A protein surface made of strands and loops poses a mixed chemical problem. Its backbone groups and polar side chains give up water when a binder covers them and need new hydrogen-bond partners, while its nonpolar side chains need a close fit. Here a nanobody faces such a site on a DUF7352 domain-containing protein from Caudoviricetes.

Target sequence: MKIYRFPLKITDYQEISLSPSYQIISAAPSRDSYLRPSGYPGGNVRVQGIDLWAKVDNTDVPVETRLGVYLVGTGNPWPTKGKGGAYIPLNFIDTCVMENGLVWHVHVGPLLNPMIEGLGEA

Starting nanobody: DVQLQESGGGSVQAGGSLTLSCTASGLDSGLYSMGWYRQAPGKERELIATITYDGKTGYKDSVQGRFIITRDNTGDNTKSTVTLQMNRLKPEDTAVYYCNTRMSVRGDDTWGQGTRVTVSS

Predicted starting complex, target first:
Amino acid sequence: MKIYRFPLKITDYQEISLSPSYQIISAAPSRDSYLRPSGYPGGNVRVQGIDLWAKVDNTDVPVETRLGVYLVGTGNPWPTKGKGGAYIPLNFIDTCVMENGLVWHVHVGPLLNPMIEGLGEA
Amino acid sequence: DVQLQESGGGSVQAGGSLTLSCTASGLDSGLYSMGWYRQAPGKERELIATITYDGKTGYKDSVQGRFIITRDNTGDNTKSTVTLQMNRLKPEDTAVYYCNTRMSVRGDDTWGQGTRVTVSS
């Protein structure tokens, strides 16, 4: 068993791939940052990420699983399956207070099919 | 709260078959991966079979071709049934078998009592 870092971007929903036997430990603001388009042509802005930490068992099962990761901002509505859809059941991991003062509540939950299902607003 | 209940264990002679069942309640829409684990006496619990949310399966080499995991996500979003068909059983398959989701969170790693499988020579 080893501890792995899974770097997260600041977005409402994303997926990570990992060994099918794991335990999520925590999430914390990252010491790393990444580039995101600024909205201007050719421009980028550097954004602090979040690290998700997990214990991963060594296993002989030769398949990886995917896990949905949800960042919920303080005061934002709970995510739904599409506009007006059912609330998505999530498992809380940690609250991250970022250097820019924003606060993200990190959860894990079910996978969404981005072609059919998206996050909705209540 | 997800609740898991394993069943279907028993004693069989080598070469026999058993079908294990796992009923998971408290799930929404069945978008979770499920796994079968086993723990033999004096050994650590190990993953032996998994089925992803979209139906892909994976197996430990020692059970590949003998065990088949299947999933039934019915229209009732509060329940999911996952089965493990175990064929050509060997004495080394003797263990307590557990099912679990792939969503283990911060020290909340709850296991059921499992279902015992004994394979005699």

Residues are numbered sequentially along each chain, not by an antibody scheme. Every structure and outcome here comes from computation, with no laboratory measurement behind it. Each candidate is made from the best design so far, the template, and compared with it.

Is binding gained or reduced with L31G?

Result: Reduced, by prediction. In the template, L31 of the binder's CDR1 loop rests against target P110. Glycine removes that side chain and loosens the backbone, either of which could hurt. The candidate cannot be placed reliably on the target, so the cause is uncertain, and the template stays.

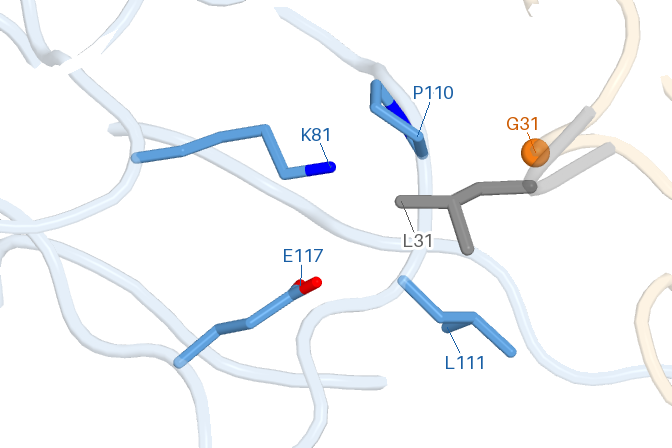
L31G overlaid on the template's pose near target P110 and L111, with the old side chain in gray, the new residue in orange and target residues in blue. Dashes in these pictures mark polar contacts in a single prediction; the description keeps to bonds found in a majority of the models.

Would L31T/R102K/R106E be a favourable change for binding?

Result: No, it is predicted to be unfavourable, and the template stays. Before the change, binder L31 touches target P110, R102 touches target S21, and R106 forms a salt bridge with target D94 and a hydrogen bond to the I93 backbone. A glutamate facing D94 would plausibly be repelled, but with three mutations and no dependable structure, none can be singled out.

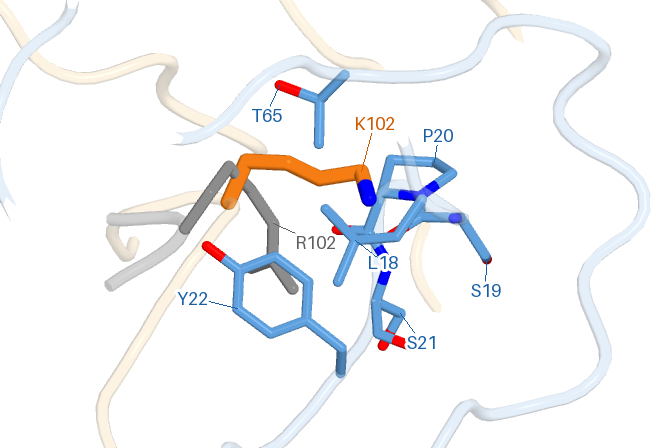
R102K overlaid on the template's pose, beside target P20, S21 and Y22.

Should S104L be a priority when choosing which binders to make?

Result: Yes, predicted binding rises sharply, and this becomes the template. Serine 104, in CDR3, touches target Q23 and pairs backbone to backbone with target I24. Leucine keeps that pairing, and its nonpolar side chain probably suits the neighbourhood of target Y22 and L67. Elsewhere, binder Y53 gains contact with L67 and binder D54 bonds to target T65, while binder L31, S33 and Y37 lose contacts.

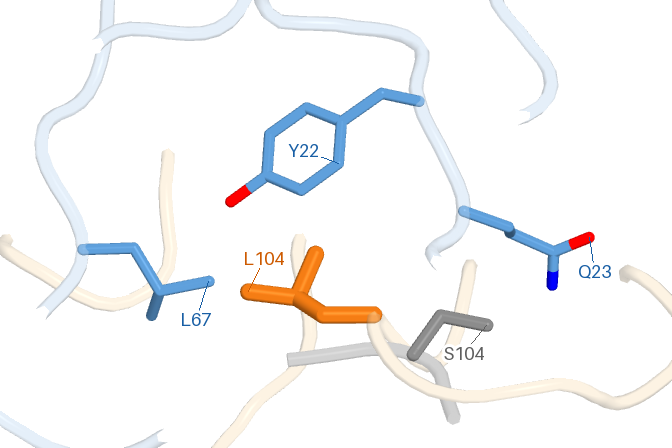
S104L with target Y22, Q23 and L67.

How does M103R change affinity for the target?

Result: It probably raises it, according to the prediction, and R103 is carried forward. Methionine and arginine both bond to target Q23 through their own backbone, and the bond from binder D54 to target T65 disappears. These contacts do not explain the gain.

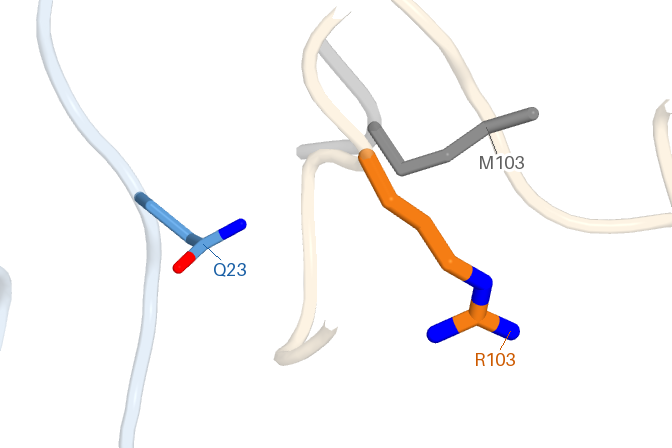
M103R beside target Q23.

Is R102N/R103H/R106I a stronger or weaker binder than the template?

Result: Much weaker, as modelled, so it is dropped. Binder R102 and R106 form salt bridges with target D57 and D94 in the template, and R106 also bonds to the backbone of target I24, I25 and I93. All of these links vanish. N102 instead bonds to the target Y22 backbone, the I106 backbone bonds to target Q23, and H103 only grazes target N91. Lost charge pairing and strand pairing probably both matter.

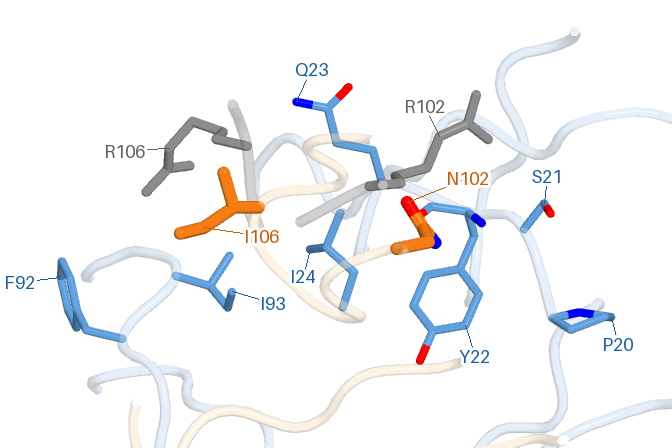
R106I and R102N with target S21, Y22, Q23, I24 and I93.

What is the net effect on binding of T52N/G58S/L104I?

Result: A predicted net gain, and all three enter the template. In CDR2, T52 leans on target P20 and T65, whereas N52 hydrogen-bonds to target Y22, T65 and the R66 backbone. S58 meets P20, where glycine only skimmed target V61 and V63. I104 keeps the backbone bond to target I24 but shifts its packing from I24 and L67 to Y22. Any of these could contribute.

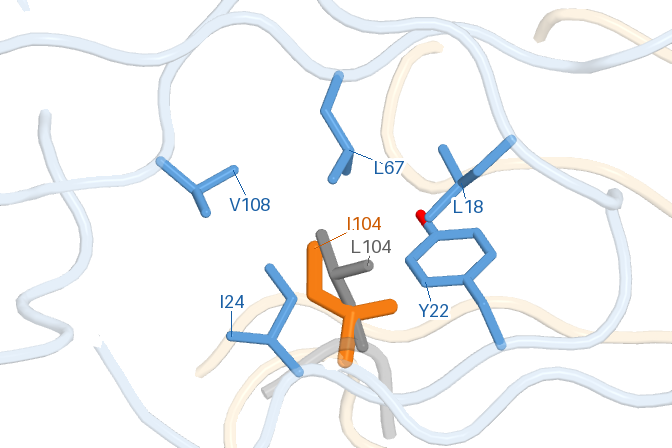
L104I among target Y22, I24, L67 and V108.

Does I104K increase or reduce binding?

Result: It greatly reduces predicted binding, so isoleucine stays. I104 lies against target Y22 and pairs with the I24 backbone, while the lysine candidate has no trustworthy placement. The likely reason is the cost of burying a charge among largely nonpolar side chains.

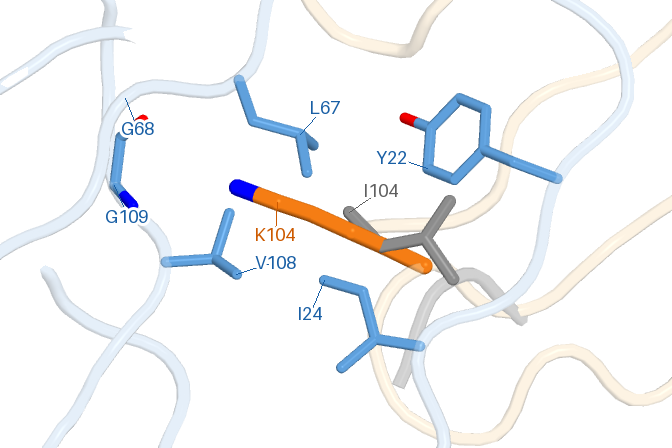
I104K overlaid on the template's pose, among target Y22, I24, L67 and V108.

Is S29A/Y53F/Y59E a favourable change?

Result: It is neutral in the prediction, and the template is unchanged. F53 still touches target L67 and G109, but lacks tyrosine's hydrogen bonds to the G68 and G109 backbone. Binder positions 29 and 59 make little contact either way. Binder N52 also loses bonds, and new packing by binder I104 and V105 may offset these losses.

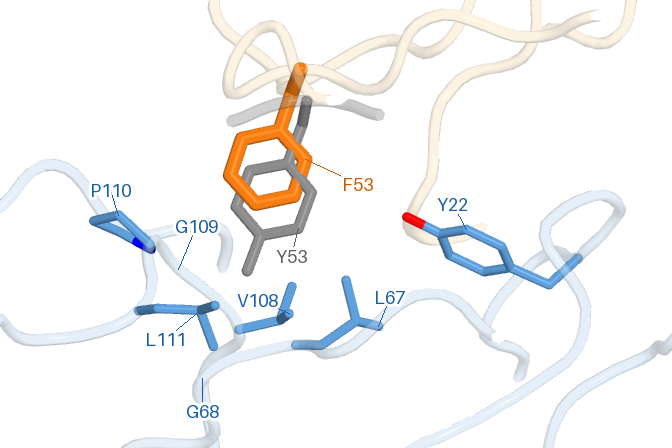
Y53F with target L67, G68, G109 and P110.

Does G30Y/Y53L/D108N deserve priority among binders to make?

Result: No, computed binding falls steeply, and the candidate is set aside. Y30 gains a hydrogen bond to target N91, and N108 loses only a marginal contact with target Q23. L53, however, has no lasting contact, whereas tyrosine fits against target L67, V108 and G109 and bonds to the backbone there. Since the phenylalanine candidate holds level, losing the aromatic ring is a reasonable suspect.

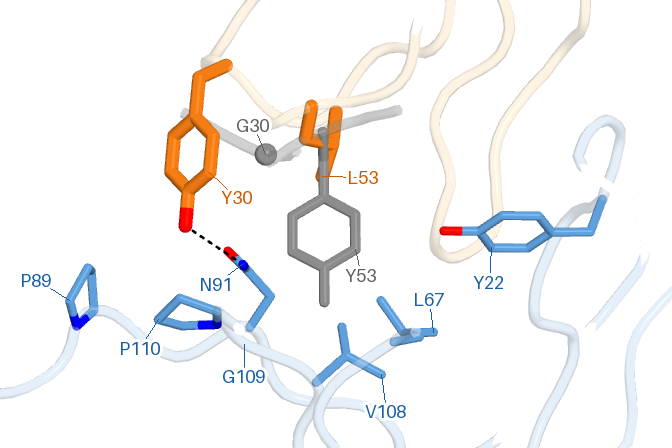
Y53L and G30Y with target L67, N91, V108 and G109.

What does K56Y/Y59N/I104V do to affinity?

Result: It probably raises it, as modelled, and this is the new template. K56 has no stable partner, but Y56 lies against target V63 and T65. V104 keeps its contacts with target Y22 and I24 and adds target V108, while N59 stays peripheral. Binder R102 also regains its salt bridge to target D57. The added packing may help, though no mutation is tested alone.

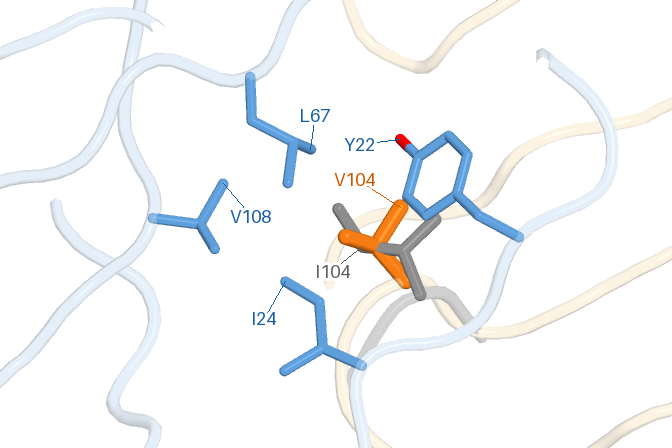
I104V among target Y22, I24, L67 and V108.

Is the D109R candidate stronger or weaker than the template?

Result: Far weaker in predicted binding, so D109 remains. The aspartate hardly reaches target Q23, while arginine makes a salt bridge with target D57. Yet the backbones of binder R103 and D108 lose their bonds to Q23, and V104 loses target V108. The new charge pair seems to come at the expense of the loop's fit.

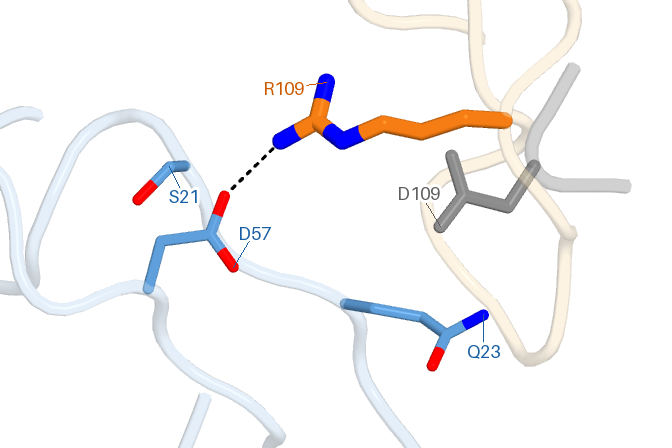
D109R with target S21, Q23 and D57.

What is the net effect of putting S58L/R102S/V105H into the template?

Result: A large net loss in computed binding, and nothing is kept. In the template, S58 touches target P20, V105 touches target I93, and R102 engages target S21, Q23 and D57. Serine cannot replace arginine's reach or charge, and the other two mutations add bulk. The candidate's position is too uncertain to show which matters.

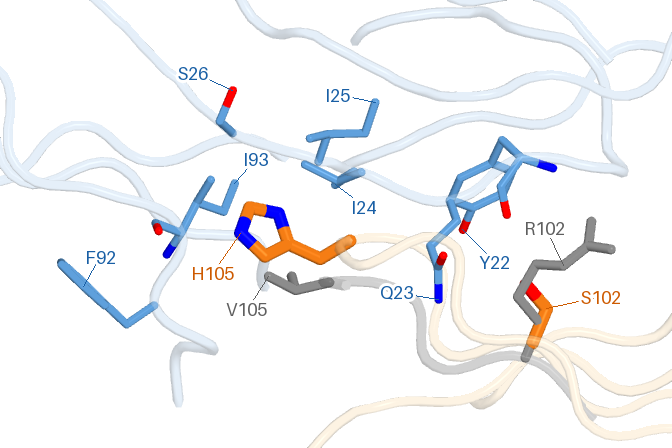
V105H and R102S overlaid on the template's pose, near target Q23, I24 and I93.

Is binding gained or reduced with G30S/Y56K/S58G?

Result: Heavily reduced, by prediction, and the template stands. Returning binder positions 56 and 58 to their starting residues gives up packing against target V63, T65 and P20, while S30 finds no regular partner. Binder N52 also loses its bonds to target Y22 and R66, suggesting that the CDR2 contacts support one another.

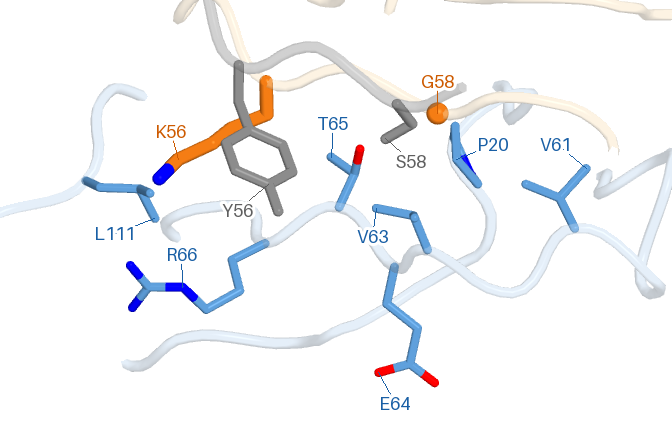
Y56K and S58G with target P20, V63, T65 and L111.

Would T50S/R102H/V105L favour binding?

Result: No, it is predicted to be strongly unfavourable and is discarded. The mutations alter binder T50 against target P20, V105 against target I93, and R102, the partner of target D57. No reliable complex emerges. Histidine is shorter than arginine and mostly uncharged, so a lost salt bridge is one possible cause.

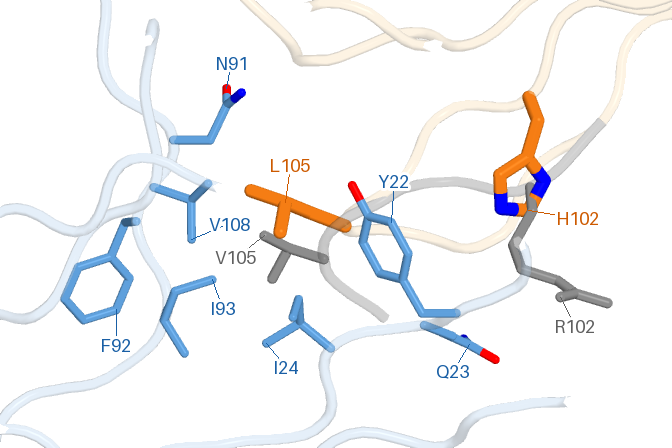
V105L and R102H overlaid on the template's pose, near target Q23, N91 and I93.

Should T50S/Y56F/R102S be prioritized?

Result: No, expected binding drops a long way, and the template is retained. S50 only brushes target P20, which threonine contacts more fully, and F56 keeps target T65 but loses V63. S102 bonds to target Q23 but gives up the D57 salt bridge and the bond to the S21 backbone. Replacing R102 again accompanies a loss, though always alongside other mutations.

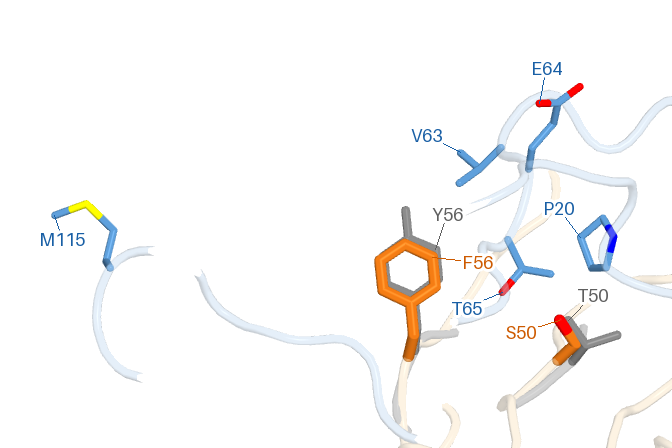
Y56F and T50S with target P20, V63 and T65.

The best design overall is T52N/K56Y/G58S/Y59N/M103R/S104V. It is predicted to bind far better than the starting nanobody, and its interface is modelled with confidence.

Final sequence: DVQLQESGGGSVQAGGSLTLSCTASGLDSGLYSMGWYRQAPGKERELIATINYDGYTSNKDSVQGRFIITRDNTGDNTKSTVTLQMNRLKPEDTAVYYCNTRRVVRGDDTWGQGTRVTVSS

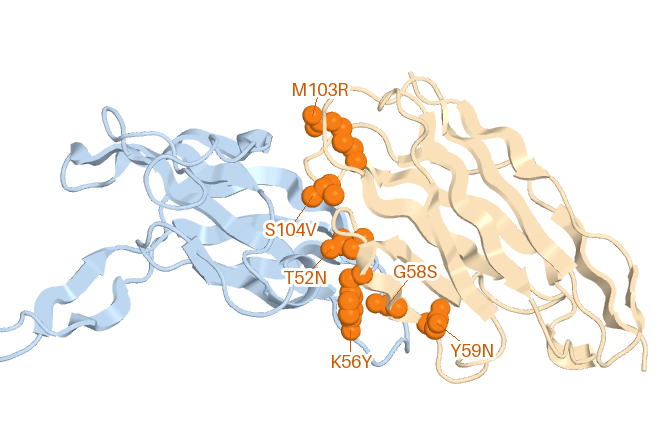
The final complex, with the target in pale blue, the binder in pale orange and side chains that differ from the start as orange spheres.

Against this target, the predictions favour a CDR3 that runs along the strand containing target Q23 and I24, pairing with I24 through the backbone of binder positions 104 and 106. Position 104 does best with an aliphatic side chain: leucine, isoleucine and valine each appear in improved candidates. Around it, the favoured design has V105 against target I93, R102 paired with target D57, and R106 bonded to the target backbone. Arginine at 103 also helps, for reasons the contacts leave open.

In CDR2, the predictions favour an aromatic ring at 53 against target L67 and G109, a hydrogen-bonding asparagine at 52, tyrosine at 56 over target V63 and T65, and small hydroxyl-bearing residues at 50 and 58 beside target P20. These preferences come from grouped mutations, so they are less certain. The binder changes to avoid are lysine at 104, glycine at 31, arginine at 109 despite its salt bridge, and probably the loss of R102, R106 or the ring at 53.